# Designing a minibinder against ribosomal RNA small subunit methyltransferase A

A protein surface that mixes acids, bases and hydrophobic patches poses a chemical problem: a binder must cover the nonpolar groups while compensating every charge it takes out of water. Such was the site considered here, on ribosomal RNA small subunit methyltransferase A from Bacteroidota. All structures and binding effects below came from a computational model's assessment of the interface, not from measurement.

Target sequence: MCRKIVEQLHLQKDMQLAEVGPGGGAITKYLITLPDVSYKAIEIDDEKVEYLKKTYPVLADKIIHKDILKADAPFEGIFSIIGNFPYNISSPILFKVLDWEPNVAEVIGMFQKEVAQRVVCKEGSKTYGILSVLMQAFFKVEYLFDVHENCFTPPPKVKSGVIRLTNLHNPHGITDKKKFVQLVKAAFNQRRKTLRNGLKGTLPPEALADKIFDKRAEQLSVADFVALHKQYQQP

Starting binder, 78 residues: GKRPSEMTEGERIEFYDRALPRLRRMYREAARRFGFGEPDDDQVSRFVQKFLSKYMDLNYDELLKRFEEALEEKFRNQ

The binder's first helix faced a largely helical region of the target around Phe95, Arg118, Ile130 and Lys185. Its second helix faced a loop-rich region around target Ile44 and Asp67. Each round mutated the running best and was judged against it.

## Round 1: Asp42Val

Asp42, in the binder's second helix, lay against target Lys66 and formed a salt bridge with it. Replacing it with valine was predicted to improve binding, and the variant became the running best.

Val42 rested on target His65, while the binder's neighboring Asp41 came against target Lys70. Exposed salt bridges often contribute little, so a compact nonpolar contact may have been worth more.

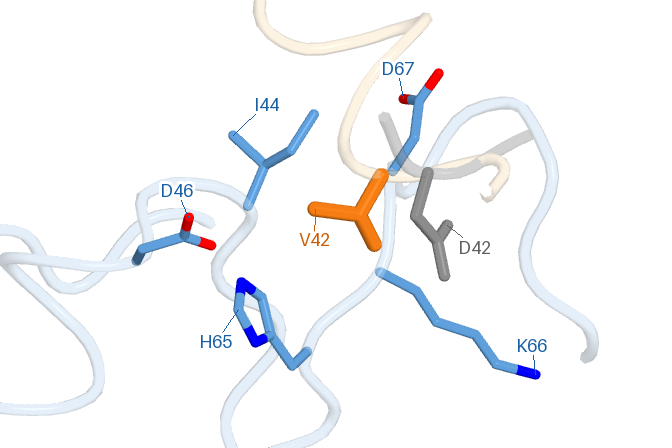
Asp42Val near target His65, Lys66 and Asp67, with the old side chain in gray, the new one in orange and target residues in blue. Here and below, any dashes link polar atoms that lie close in one sampled model; a bond that most other predictions lack is treated as absent in the text.

## Round 2: Glu9Arg, Arg46Lys, Gln49Asn

Glu9, in the first helix, nestled against target Gly129 and Ile130, paired with target Arg118 and hydrogen-bonded to the backbone of target Ile130 and Leu131. In the second helix, Arg46 touched target Ile44 and bridged to target Asp45 and Asp46, while Gln49 bonded to target Asp67 and touched target Ile89.

The triple mutant was strongly disfavored by the calculation and was dropped. It could not be placed reliably on the target. Putting a positive charge beside target Arg118 was a plausible cause, though not an isolated one.

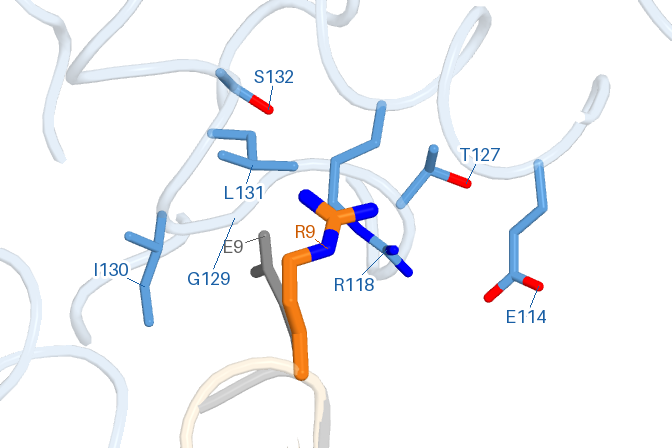
Glu9Arg laid onto the earlier design's pose, near target Glu114, Arg118, Ile130 and Leu131.

## Round 3: Leu52Val

Leu52, in the second helix, only grazed target Asn88. With valine there, the modelled interface deteriorated, so leucine stayed.

Val52 still grazed that residue. The binder's Ser53 gained a hydrogen bond to target Asn88, and its Asp41 lost contact with target Lys70. These shifts gave no clear explanation.

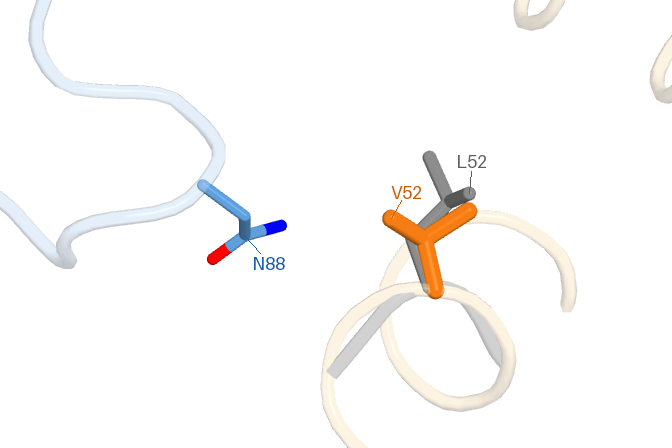
Leu52Val beside target Asn88.

## Round 4: Val42Leu, Ser45Ala, Ser53Val

Along the second helix, Val42 touched target His65, Ser45 hydrogen-bonded to target Asp67, and Ser53 brushed target Asn88. Together these mutations were predicted to impair binding severely, and none was kept.

No dependable binding mode emerged. Alanine lacks the hydroxyl that bonded to target Asp67, but the larger side chains at 42 and 53 could also have contributed.

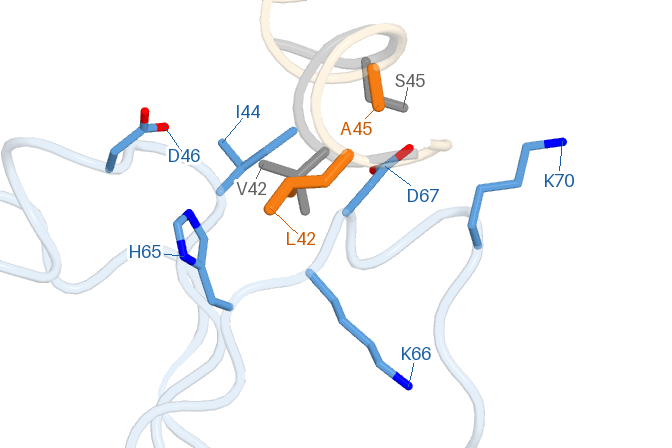
Val42Leu and Ser45Ala near target Ile44, His65, Lys66 and Asp67.

## Round 5: Glu9Gln

This mutation preserved the shape of Glu9 but removed the charge it presented to target Arg118 and the backbone of target Ile130 and Leu131. The variant was expected to be a far weaker binder and was discarded.

The model no longer settled on a trustworthy complex. Since nothing else changed, the carboxylate itself appeared essential. It can pair with arginine while accepting hydrogen bonds from backbone NH groups, which a neutral amide imitates poorly.

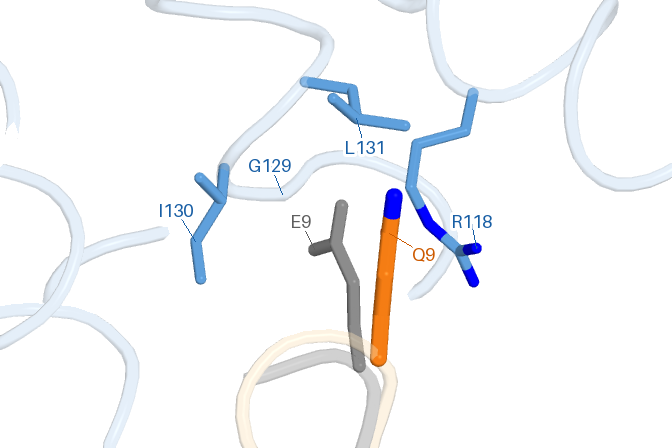
Glu9Gln laid onto the earlier design's pose, near target Arg118, Gly129, Ile130 and Leu131.

## Round 6: Val42His, Arg46Tyr, Gln49Phe

Aromatic rings replaced Val42 (against target His65), Arg46 (paired with target Asp45 and Asp46) and Gln49 (bonded to target Asp67). The combination was predicted to diminish binding and was not retained.

All three rings reached target Ile44. His42 also bonded to target Asp46, Tyr46 bonded to target Asp45, and Phe49 touched target Ile89. However, target Asp67 lost both its hydrogen bond from position 49 and a salt bridge with the binder's Arg24. The new packing may not have repaid those losses.

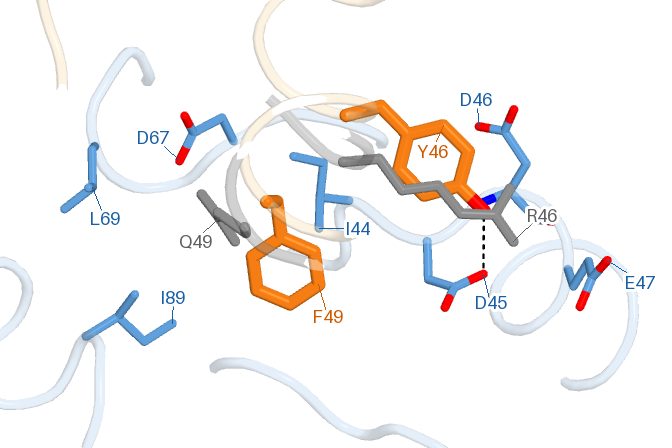
Arg46Tyr and Gln49Phe near target Ile44, Asp45, Asp46, Asp67 and Ile89.

## Round 7: Asp17Glu

Asp17, in the first helix, formed a salt bridge with target Lys185. Lengthening it to glutamate left predicted binding essentially unchanged, and the running best kept aspartate.

Glu17 made the same bridge, probably because a flexible lysine can accommodate either acid.

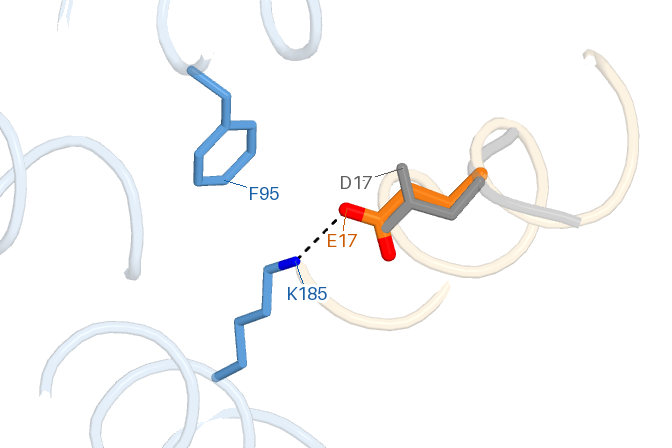
Asp17Glu near target Phe95 and Lys185.

## Round 8: Glu9Asp, Arg46Val

Glu9, the partner of target Arg118, was shortened, and Arg46, the partner of target Asp45 and Asp46, became nonpolar. The modelled interface deteriorated sharply, and both mutations were rejected.

The binder's placement became uncertain. Aspartate may have reached the target's arginine and backbone less comfortably, although Val46 could have shared the blame.

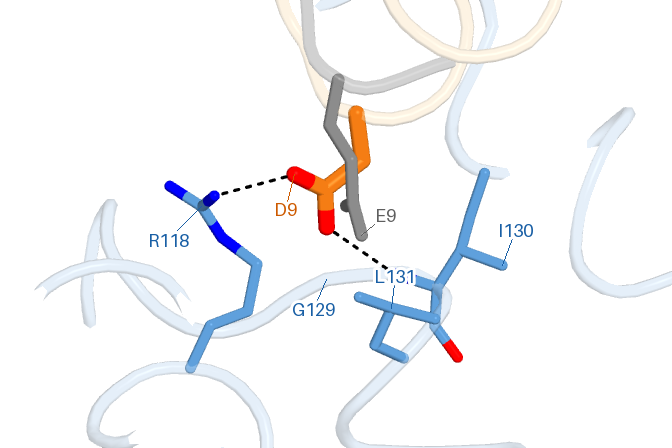
Glu9Asp near target Arg118, Gly129, Ile130 and Leu131.

## Round 9: Gln43Lys, Arg46Ser

Gln43, in the second helix, had no persistent target contact, whereas Arg46 touched target Ile44 and bridged to target Asp45 and Asp46. This pair was favored by the calculation and entered the running best.

Ser46 still touched target Ile44, and Lys43 came lightly against target Asp46. The arginine's salt bridges were evidently dispensable. A small residue at 46 with a positive charge nearby may have fitted this acidic edge better, but neither mutation was tested alone.

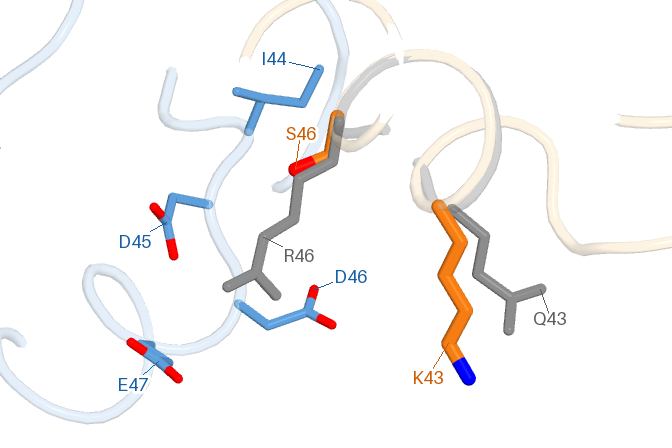
Arg46Ser and Gln43Lys near target Ile44, Asp45, Asp46 and Glu47.

## Round 10: Glu9Val, Ser46Trp

Valine replaced Glu9 at target Arg118, and tryptophan replaced Ser46 at target Ile44. A much weaker binder was expected from this pair, which was set aside.

No credible pose was found. Losing the carboxylate could have sufficed, as in round 5, so little could be learned about tryptophan.

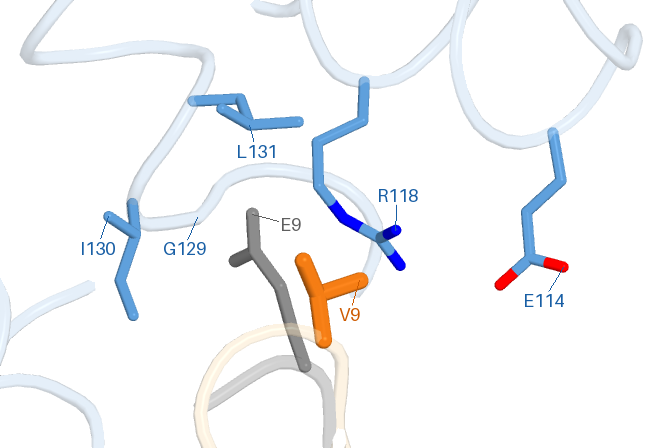
Glu9Val laid onto the earlier design's pose, near target Arg118, Ile130 and Leu131.

## Round 11: Ile13Glu, Val42Ile, Met56Ile

Ile13, in the first helix, covered target Phe95 and Ile130. Val42 by now touched target Ile44 and His65, and Met56, in a loop, skimmed target Tyr87. These mutations were predicted to diminish binding greatly and went no further.

Glu13 kept target Phe95 and gained a salt bridge with target Lys185, but left target Ile130. Ile42 lost target Ile44, Ile56 made no lasting contact, and Ser45 lost its bond to target Asp67. Bringing a charge onto a hydrophobic patch was probably part of the cost.

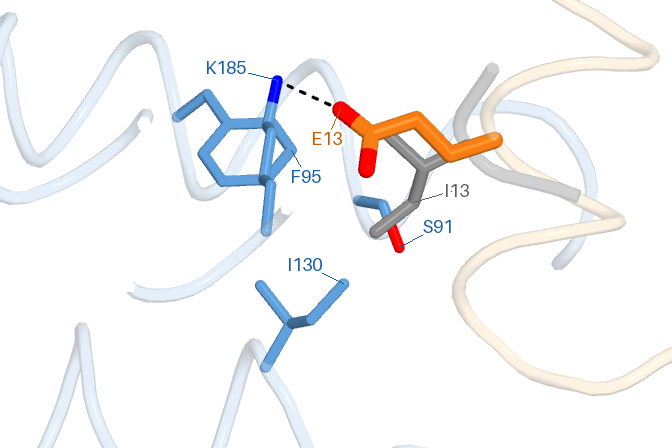
Ile13Glu near target Phe95, Ile130 and Lys185.

## Round 12: Ser53Gly, Met56Val

Ser53 and Met56 made only glancing contacts, with target Asn88 and Tyr87 respectively. The modelled interface was about as good after the change, and the running best stood.

Gly53 remained near target Asn88, while Val56 had no consistent partner. Both positions seemed peripheral.

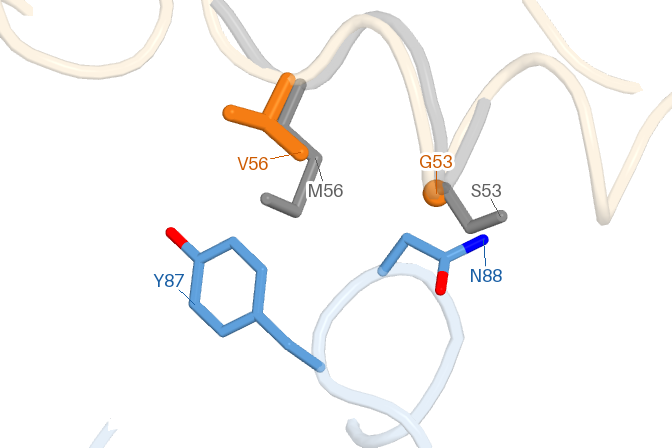
Ser53Gly and Met56Val near target Tyr87 and Asn88.

## Round 13: Glu11Thr, Ile13Leu, Val42Phe

Glu11, in the first helix, lightly touched target Asn189. Ile13 lay on target Phe95 and Ile130, and Val42 on target Ile44 and His65. The calculation heavily disfavored this variant, and it was abandoned.

Its position on the target was poorly defined. Leucine's different branching or phenylalanine's bulk might have spoiled the fit, but the three effects could not be separated.

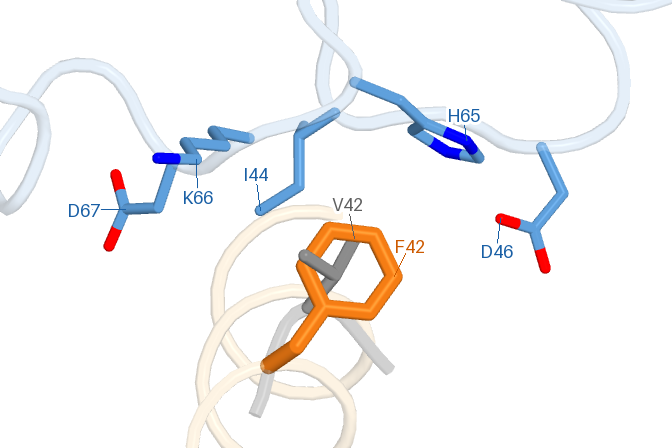
Val42Phe near target Ile44, His65, Lys66 and Asp67.

## Round 14: Leu52Glu

Here a charge replaced Leu52, which made marginal contact with target Asn88. The mutation was predicted to impair binding and was not adopted.

Glu52 made the same faint contact, so the interface offered no explanation. Since valine had also fared worse, leucine may have supported the binder's own fold.

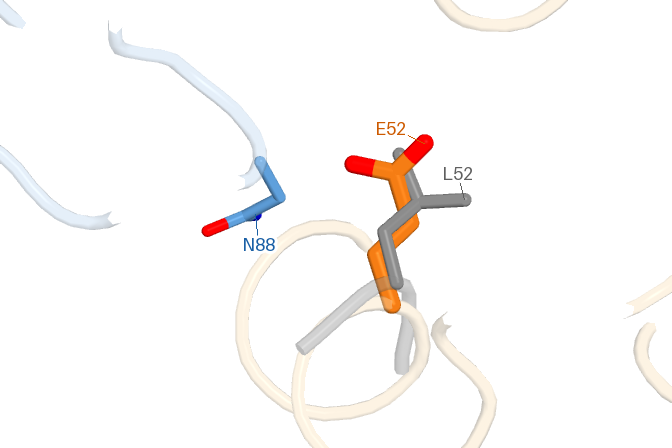
Leu52Glu beside target Asn88.

## Round 15: Glu9Asp, Gln49Asn

Glu9, paired with target Arg118, and Gln49, bonded to target Asp67, each lost a methylene group. Binding was predicted to diminish drastically, and the running best was unchanged.

The model could not locate the binder with confidence. Both side chains kept their chemistry, which suggested that reach mattered at one or both positions.

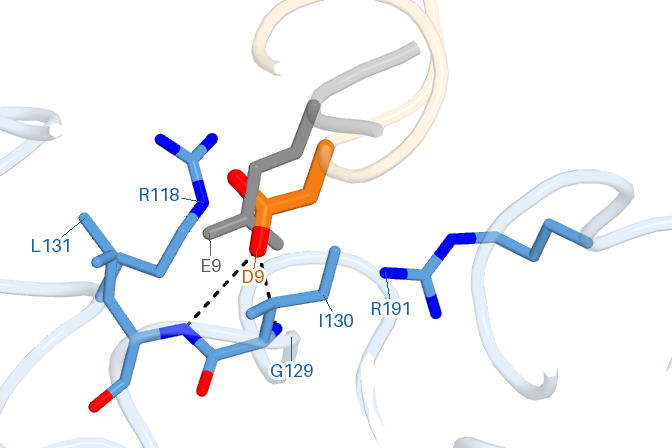
Glu9Asp near target Arg118, Ile130, Leu131 and Arg191.

## Round 16: Asp17Glu, Gln49Tyr, Ser53Gly

Asp17 paired with target Lys185, Gln49 bonded to target Asp67, and Ser53 brushed target Asn88. The three mutations were predicted to boost binding, and all passed into the running best.

Tyr49 lay against target Ile44, Asp67, Leu69 and Ile89, kept the hydrogen bond to target Asp67, and added a backbone hydrogen bond with target Asn88. Glu17 retained its salt bridge, and Gly53 grazed target Asn88 and Lys157.

Tyrosine was the likeliest contributor, though it was not isolated, since the other mutations had appeared in neutral variants in rounds 7 and 12. Unlike phenylalanine, it offered both a ring for the hydrophobic patch and a hydroxyl for the acid.

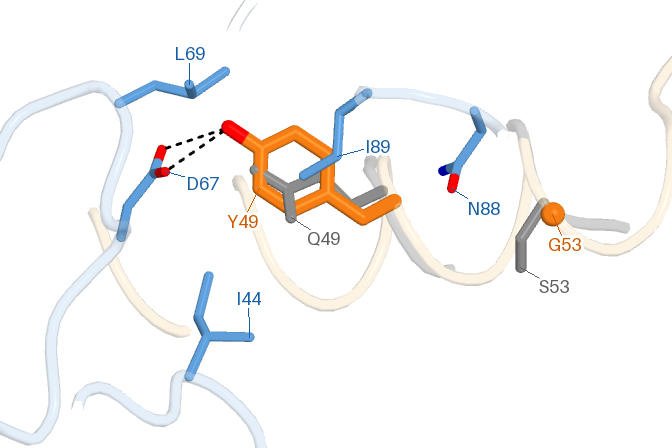
Gln49Tyr and Ser53Gly near target Ile44, Asp67, Leu69, Asn88 and Ile89.

## Round 17: Tyr16Trp, Ser45Asn, Lys54Arg

Tyr16 in the first helix and Lys54 in the second had no regular target partners, while Ser45 bonded to target Asp67. The modelled interface deteriorated greatly, and the mutations were discarded.

Trp16 reached target Asn88, Asn45 kept the bond to target Asp67, and Arg54 stayed unengaged. Meanwhile, the binder's Val42 lost contact with target Ile44 and Lys66. The added bulk may have displaced the second helix.

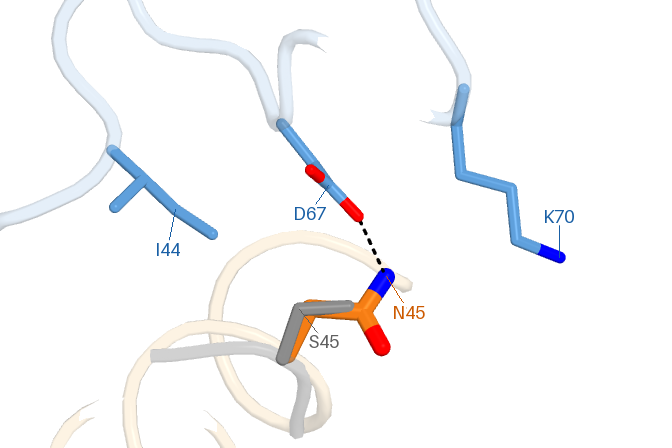
Ser45Asn near target Ile44, Asp67 and Lys70.

## Round 18: Glu9Asp, Arg12Ile, Leu52Val

Glu9 held target Arg118 and the nearby backbone. Arg12, in the first helix, paired with target Glu114 but sat near the like charge of target Arg118, and Leu52 grazed target Asn88. The variant was expected to be a weaker binder and was not kept.

This time Asp9 preserved the salt bridge and backbone bonds, though it no longer lay against target Gly129 and Ile130. Ile12 lost the pairing with target Glu114, and Val52 sat more closely on target Asn88. Aspartate could therefore serve here, but Leu52Val had been unfavorable alone, so the cost of each mutation remained unclear.

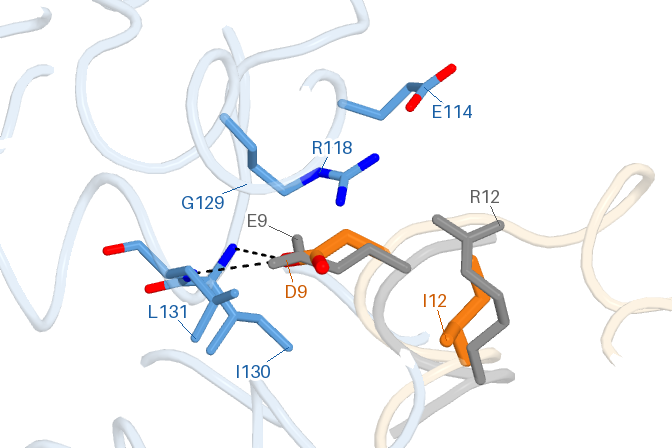
Glu9Asp and Arg12Ile near target Glu114, Arg118, Ile130 and Leu131.

## The resulting design

The overall best came from round 16 and carried Asp17Glu, Asp42Val, Gln43Lys, Arg46Ser, Gln49Tyr and Ser53Gly. Its interface was modelled with confidence, and it was expected to be a far stronger binder than the starting design.

Final sequence: GKRPSEMTEGERIEFYERALPRLRRMYREAARRFGFGEPDDVKVSSFVYKFLGKYMDLNYDELLKRFEEALEEKFRNQ

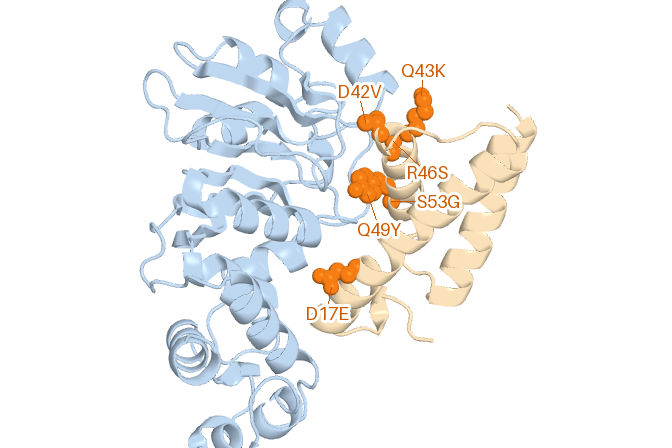
The whole final complex, with the target in pale blue, the binder in pale orange and side chains that differ from the start as orange spheres.

## What this target wants from a binder

On the first helix, the predictions favored glutamate at 9, engaging target Arg118 and the backbone of target Ile130 and Leu131. The best design surrounded it with Ile13 over target Phe95 and Ile130, Arg12 opposite target Glu114, and an acid at 17, where either length suited target Lys185.

On the second helix, they favored compact valine at 42 against target His65, small serines at 45 and 46 beside target Asp67 and Ile44, and lysine at 43, which paired with target Asp46 in the final model. Tyrosine at 49 combined hydrophobic packing with a hydrogen bond to target Asp67. Positions 53 and 56 appeared more forgiving.

The clearest things to avoid were removing the charge at 9 and replacing Leu52 with valine or glutamate. Variants with a shorter acid at 9, a charge at 13, larger residues at 42 or a lost hydrogen bond to target Asp67 were also disfavored by the calculation, though always with other mutations present.